# Reading a nanobody interface with antibiotic biosynthesis monooxygenase

The target is antibiotic biosynthesis monooxygenase: MDVVVRTYTGKGSKELFSLLEKHKAEVEKLMRAVKGFESYTLARSSDGEGGLSMTVCHDKAGTEESVKLAREWISKNAAGINVDAPKVSMGSIIIHATK

The starting nanobody, numbered sequentially along its chain, is: QVQLVESGGGLVQAGGSLRLSCAASGFTDSDYVMGWYRQAPGKQRELVAAIDVYNFRDYADFVKGRFTISRGNAKNTVYLQMNSLSVEDTAVYYCATGRDELWITYTFFYWGQGTQVTVSS

Co-folded model of the target and the binder:
Amino acid sequence: MDVVVRTYTGKGSKELFSLLEKHKAEVEKLMRAVKGFESYTLARSSDGEGGLSMTVCHDKAGTEESVKLAREWISKNAAGINVDAPKVSMGSIIIHATK
Amino acid sequence: QVQLVESGGGLVQAGGSLRLSCAASGFTDSDYVMGWYRQAPGKQRELVAAIDVYNFRDYADFVKGRFTISRGNAKNTVYLQMNSLSVEDTAVYYCATGRDELWITYTFFYWGQGTQVTVSS
């Protein structure tokens, strides 16, 4: 299993996360459609100035697809915000524990 | 042939501003990233800023909000507005074009000849 973390701290990030919250059902539906989807977490940073997402998929191809879909969605829906690109980290999961 | 032509470099006093321009020609690929790199004497070439066809912008940490990358009306032209310049910004600035690896890395295939930026005290 693989993970991708997108961290938004640049210009437009606060406004982006307000938009994502407004469209959270649509965003969840988009991410669930990724091949090999396991989980998706979207959270504001503690200072309220941006946030992060964490996507877990069965393989790296799924995490890459999730990034492509997110980029396309943001470009269509947040065009007026001028959002800076997130910092992206990818990895192979060693431990994935849920209740 | 892909060609990249930089302009706007020169001598500027510390605290001043410059606007670099880059025009690209000869492209056949519509899905690309454009960026600026710099190389100071004795240092490795380092990314300054990048912008993709969706206008997502990425900046090096040392930029600290002082520089702004933008795309012109023609998609093959980019600008770098440099404000609050210091002597540490003295370098040759290179325009480049390539592909974005999902916001993780950039692979740049074509490079301009560079334009000198010199910041004096």

All structures and outcomes here are computed rather than measured, so read each effect on binding as a prediction.

## The CDR2 loop

The first design makes the change R57K, and the model predicts essentially unaltered binding. The binder's R57 forms a backbone-to-backbone hydrogen bond with target A85, and lysine keeps it. Such a bond does not use the side chain, which probably explains the tolerance, together with the conserved positive charge. The starting sequence remains the working design, the best so far and the basis for the next comparison.

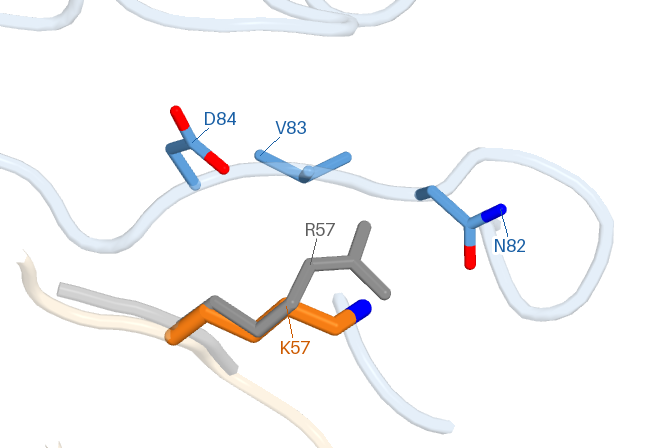
R57K is shown with the old side chain in gray, the new one in orange, and target N82, V83 and D84 in blue. Only one of the repeated predictions is pictured each time, with dashes for its possible hydrogen bonds; only those that persist from model to model count as bonds in the text.

If the binder is given N55D, it is expected to bind much as before. N55 only grazes target V83, and the similarly sized aspartate finds no lasting partner, so there seems little to gain or lose. The working design keeps N55.

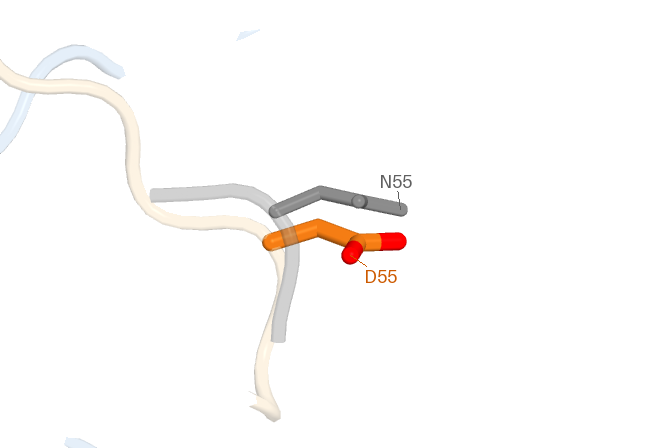
N55D is shown with no target residue near enough to draw.

Together, D52R, D58L and Y59R weaken predicted affinity. In the working design, D58 forms a salt bridge with target K87, while D52 brushes target R71 and Y59 lightly meets target D84 and K87. The variant cannot be placed reliably, so its contacts are unknown. Removing two acids and adding two arginines near basic target residues may cause repulsion, but no single change can be blamed. None is kept.

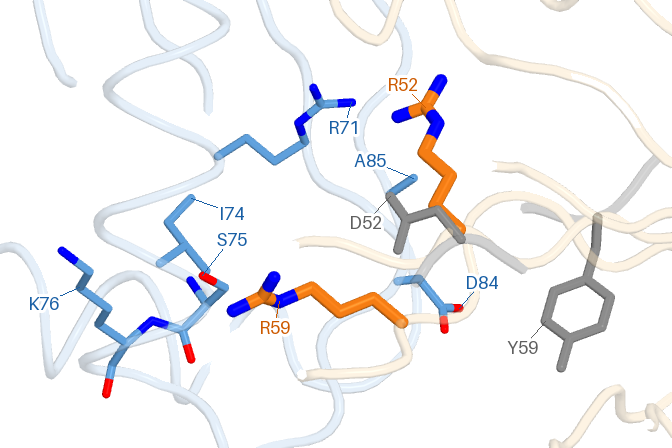
Y59R and D52R are overlaid on the earlier design's pose, near target residues including R71, I74, D84 and A85.

## The margins of CDR3 and CDR2

R99T is likely an improvement. Neither arginine nor threonine at this CDR3 position holds a stable contact with the target, so the contacts do not explain the gain. An effect on the loop's shape or charge is possible, though only a guess. T99 enters the working design.

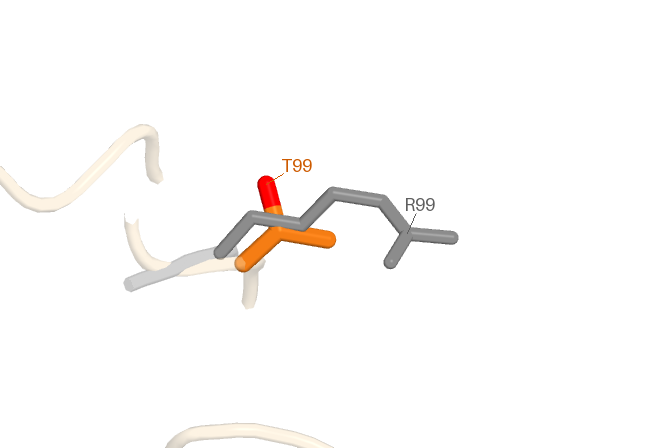
R99T appears alone, as no target residue lies within drawing range.

For D58S, the model predicts improved binding. The binder gives up its salt bridge to target K87, and the serine makes only glancing contact with target A85, so again the contacts offer no direct explanation. In general, a salt bridge need not repay the cost of stripping water from its charged groups, and that may apply here. S58 is carried forward with T99.

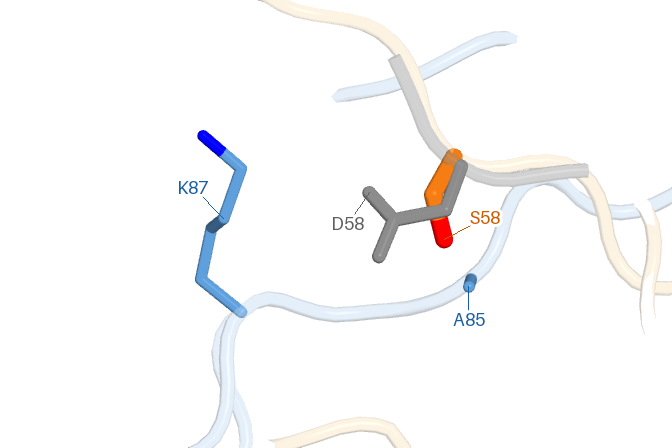
D58S is shown beside target A85 and K87.

## Around target R71 and the N82 to P86 loop

Given D52Y, R57N and W103M, the binder is predicted to bind far worse. In the current working design, D52 forms a salt bridge with target R71, and R57 supplements its backbone bond with a salt bridge to target D84 and a hydrogen bond to the backbone of target N82. W103 rests against target V67, R71, A85, P86 and V88. The variant has no dependable pose. Losing both charges and a large ring plausibly costs a lot, but their shares cannot be separated, and all three changes are dropped.

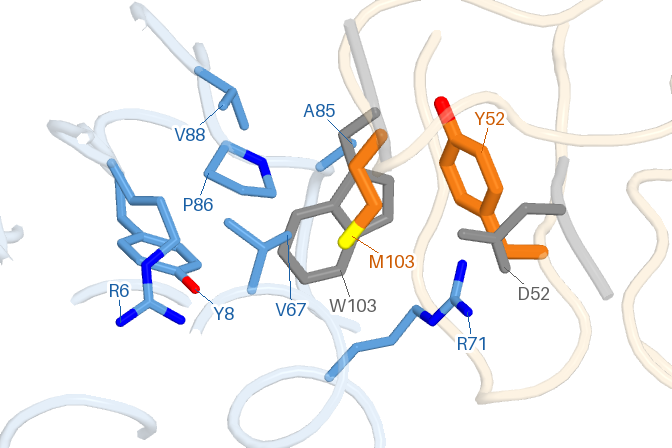
W103M and D52Y are shown with target residues including V67, R71, P86 and V88.

The combination F56M, R57Y and Y59W sharply weakens predicted affinity. Beforehand, the binder's F56 sits between R71, I74 and S75 on the target's helix and V83 and A85 on its loop, while Y59 leans on target D84. The changes remove the phenyl ring at 56 and the charge at 57, and add bulk at 59. The model settles on no clear placement, leaving the cause unresolved. The working design stands.

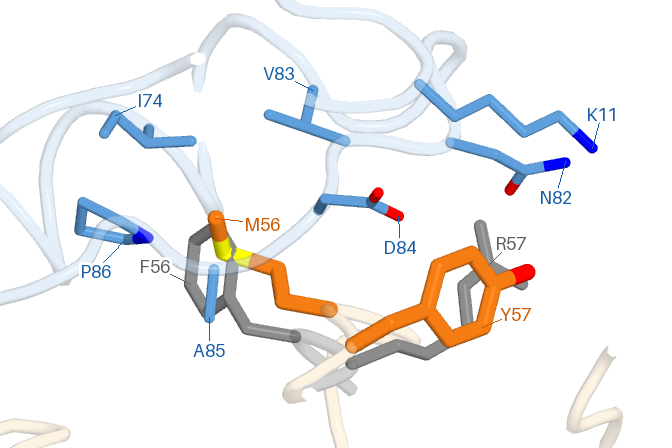
F56M and R57Y are shown with target residues including I74, N82, V83, D84 and A85.

The design with D100Q, L102E and I104Y is likely a large setback. In the binder's CDR3, D100 pairs with the charge of target R71, L102 lies along target E64, V67 and K68, and I104 meets target V88 and M90. No trustworthy pose emerges afterward. Glutamine cannot make a salt bridge, glutamate brings charge to a packing site, and tyrosine may be too large, so any of them could contribute. None is adopted.

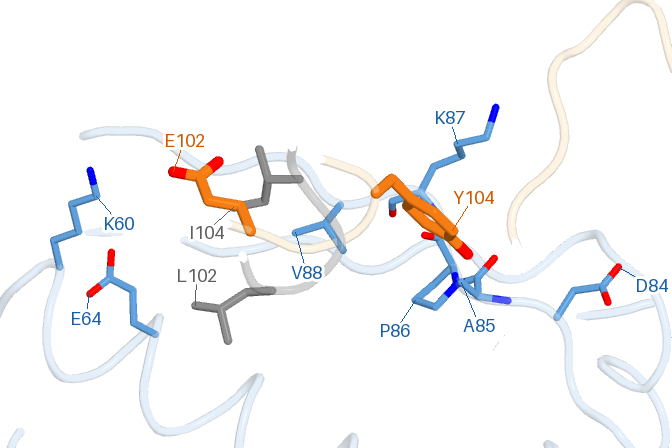
I104Y and L102E are overlaid on the earlier design's pose, near target residues including K60, E64, K87 and V88.

For W103G, I104Y and F109D together, the model predicts greatly impaired binding. W103 and I104 normally cover a largely nonpolar patch that includes target P86, V88 and M90, whereas the binder's F109 has no persistent contact. Disturbing that patch is a reasonable suspicion, but the variant's placement is too uncertain to confirm it. The changes are set aside.

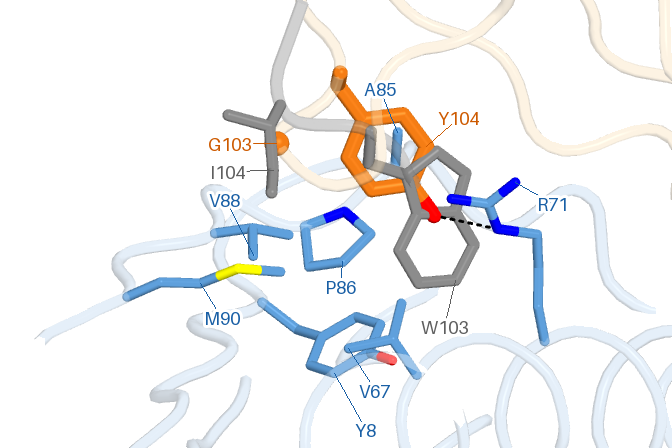
W103G and I104Y are shown with target residues including V67, P86, V88 and M90.

If the binder is given F56R alone, it is expected to bind far worse. Phenylalanine suits the nonpolar side chains of target I74, V83 and A85. Arginine would bring a charge among them, next to the like charge of target R71, which may be why the model no longer finds a convincing pose. F56 stays.

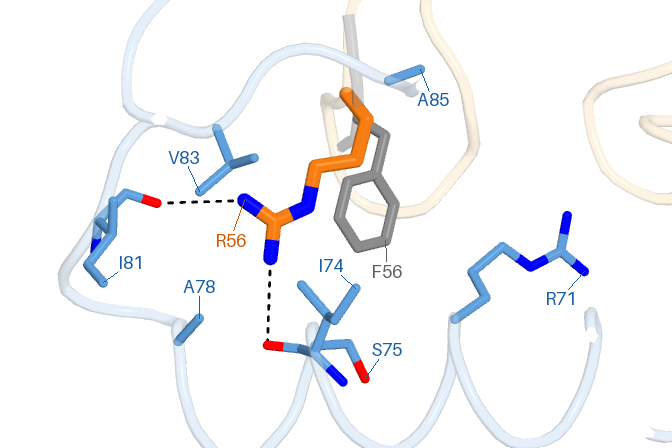
F56R is shown among target residues including R71, I74, S75, V83 and A85.

R57L weakens predicted affinity. Leucine preserves the backbone bond to target A85 but loses the hydrogen bond to target N82 and the salt bridge to target D84. Since lysine is tolerated in the first design, this polar stretch of the target's loop appears to prefer a long, positively charged partner to a hydrocarbon. R57 is retained.

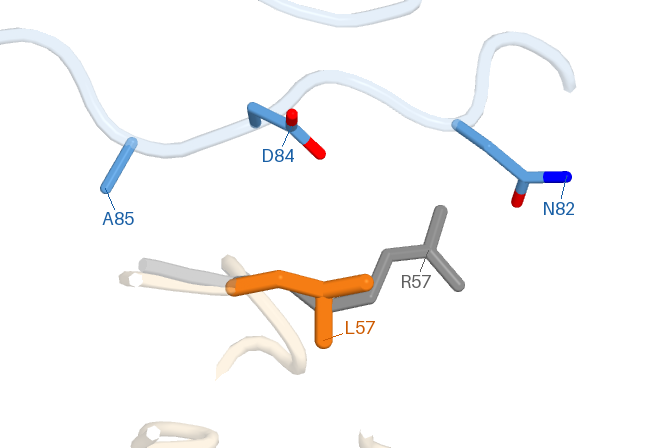
R57L is shown beside target N82, D84 and A85.

D52E is likely a major setback. Glutamate still forms the salt bridge with target R71, but the binder's F56 loses its contact with target S75. The extra methylene group may nudge CDR2 out of position, although the visible difference is small for so large a penalty. Keeping a charge does not guarantee keeping the fit, and D52 remains.

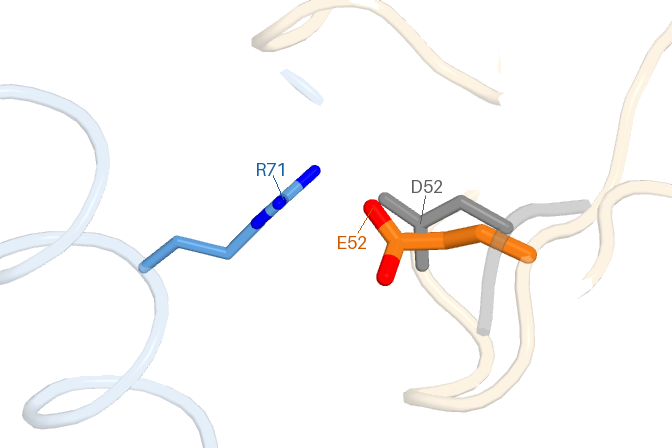
D52E is shown with target R71.

## The aromatic contacts and their neighbors

For D29F, E101Y and F109D together, the model predicts improved binding. Binder positions 29, in CDR1, and 109 make no sustained contact before or after. E101 has none either, but Y101 lies against target E64 and hydrogen bonds to it. Replacing an acid with a hydrogen bond donor near another acid makes chemical sense, although this design does not isolate that change. All three join the working design.

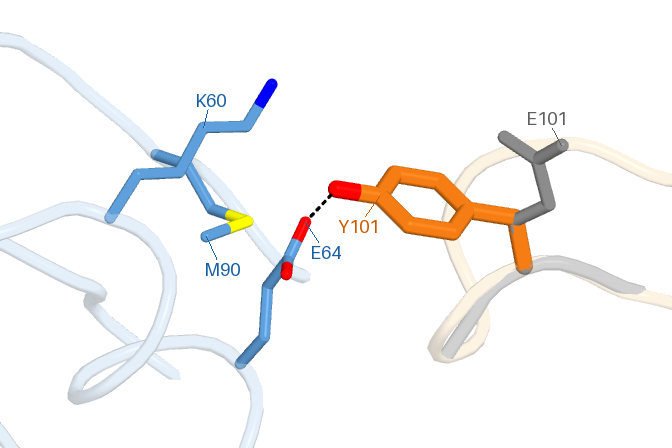
E101Y is shown with target K60, E64 and M90.

Given W103G alone, the binder is predicted to bind worse. Tryptophan spans from V67 and R71 on the target's helix to target A85, P86 and V88, while glycine scarcely reaches R71. The neighbors adjust too: F56 trades target S75 for P86, and L102 loses target K68. The ring thus seems both to fill space and to steady nearby contacts. W103 is kept.

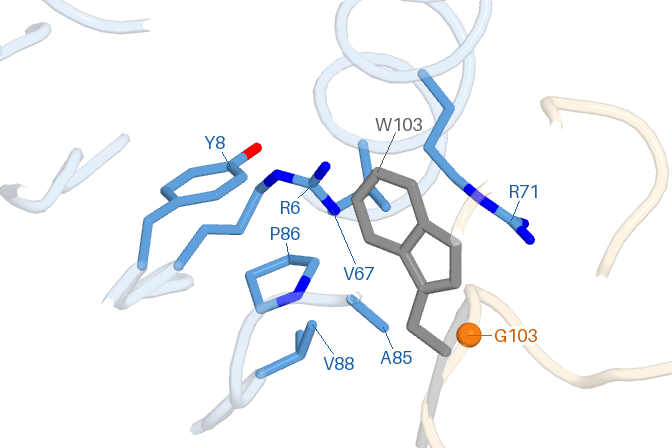
W103G is shown with target residues including V67, R71, A85, P86 and V88.

Combining N55G, S58D and W103G weakens predicted affinity. G55 skims target V83, and the restored D58 rests on target A85 without regaining its salt bridge. The tryptophan's broad contact disappears again, and F56 again shifts from target S75 to P86. W103G is unfavorable alone and could account for this result, with the other changes failing to rescue it. The working design is unchanged.

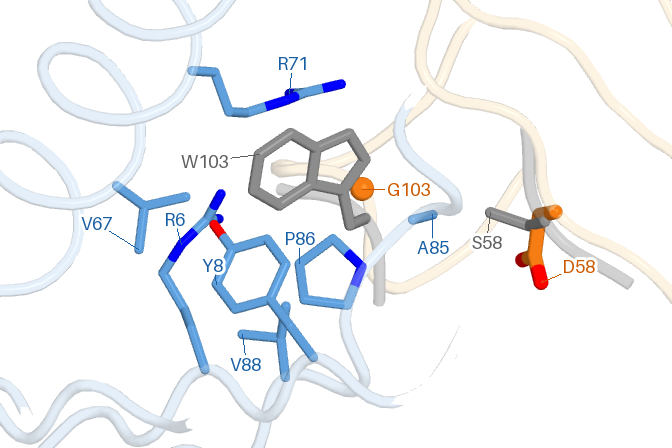
W103G and S58D are shown with target residues including R71, A85, P86 and V88.

F56L is likely a severe setback. Leucine holds on to target I74 and A85 but no longer packs against target R71, S75 or V83. Read alongside F56R, this suggests that being nonpolar is not enough, and that the site needs the reach and flat face of a ring. F56 again stays.

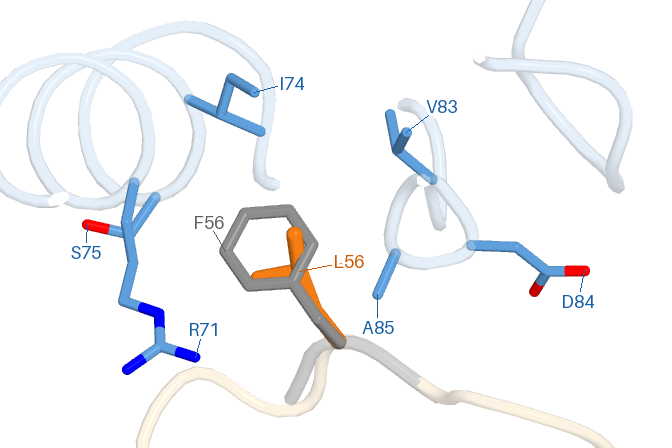
F56L is shown among target R71, I74, S75, V83, D84 and A85.

For R57K, now made in the current working design, the model predicts about the same binding. Lysine keeps the backbone bond to target A85 and hydrogen bonds to target N82, but lacks arginine's packing on N82 and its salt bridge to target D84. That bridge therefore looks dispensable, and leucine's penalty more plausibly reflects losing charge and side-chain hydrogen bonding altogether. R57 remains.

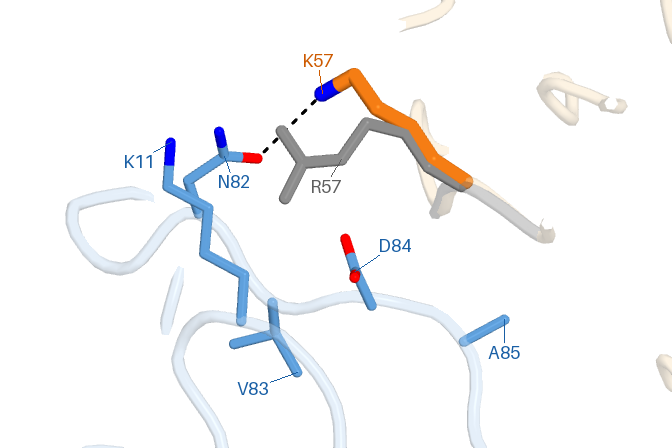
R57K is shown with target K11, N82, V83, D84 and A85.

If the binder is given V53L, Y101E and W103G, it is expected to bind far worse. L53 gains only a faint touch on target R71, position 101 loses its hold on target E64, and G103 leaves the tryptophan's patch nearly bare. F56 and L102 also lose target S75 and K68, respectively. The penalty exceeds that of W103G alone, which fits a useful role for Y101, though V53L may share the blame. None is kept.

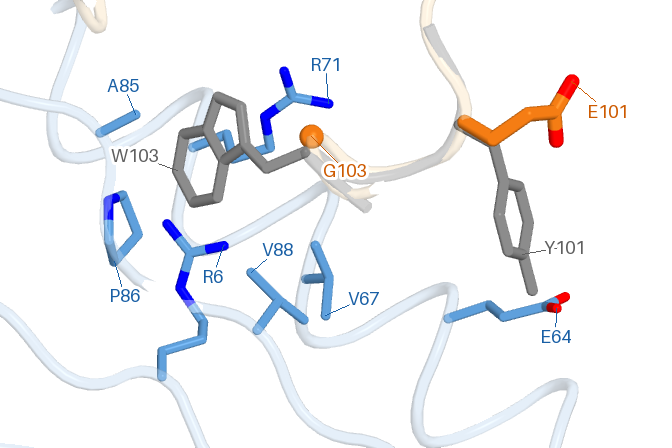
W103G and Y101E are shown with target residues including E64, V67, R71 and V88.

## The whole interface

The best design overall carries D29F, D58S, R99T, E101Y and F109D: QVQLVESGGGLVQAGGSLRLSCAASGFTFSDYVMGWYRQAPGKQRELVAAIDVYNFRSYADFVKGRFTISRGNAKNTVYLQMNSLSVEDTAVYYCATGTDYLWITYTFDYWGQGTQVTVSS

It is predicted to bind far better than the starting nanobody, with moderate confidence in the modeled interface.

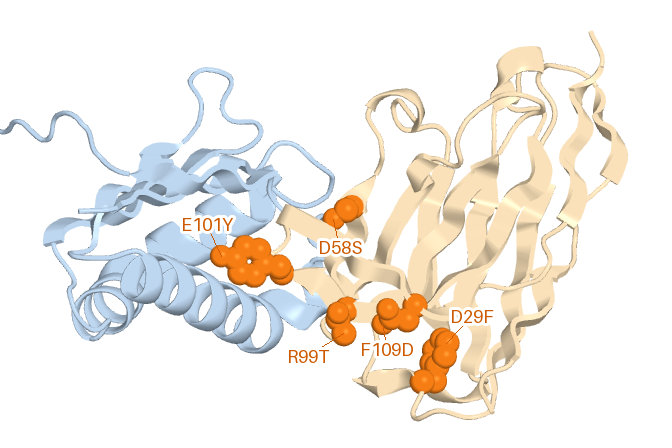
The final complex is shown with the target in pale blue, the binder in pale orange, and side chains that differ from the start as orange spheres.

The predictions favor a binder that sets aromatic rings between the target's helix and the loop that follows it. The clearest cases are F56, where both leucine and arginine do far worse, and W103, whose large ring also reaches target V88.

Target R71 is met by the binder's D52 and D100, and at 52 the shorter aspartate is strongly preferred to glutamate. Binder position 57 favors arginine or lysine, which add polar contact to the backbone bond with target A85. Serine is preferred to aspartate at binder position 58, and threonine to arginine at 99, for reasons the contacts leave open.

Other assignments are more tentative. Y101 supplies a ring and a hydrogen bond for target E64, while L102 and I104 supply nonpolar packing, but these and D100 are only ever changed in groups. The binder's Y54, lying against target R71 and S75, is never varied.

Overall, the predictions favor keeping the rings at binder positions 56 and 103 and the acids around target R71, while avoiding a positive charge or smaller side chain at 56, a longer acid at 52, and a purely nonpolar side chain at 57.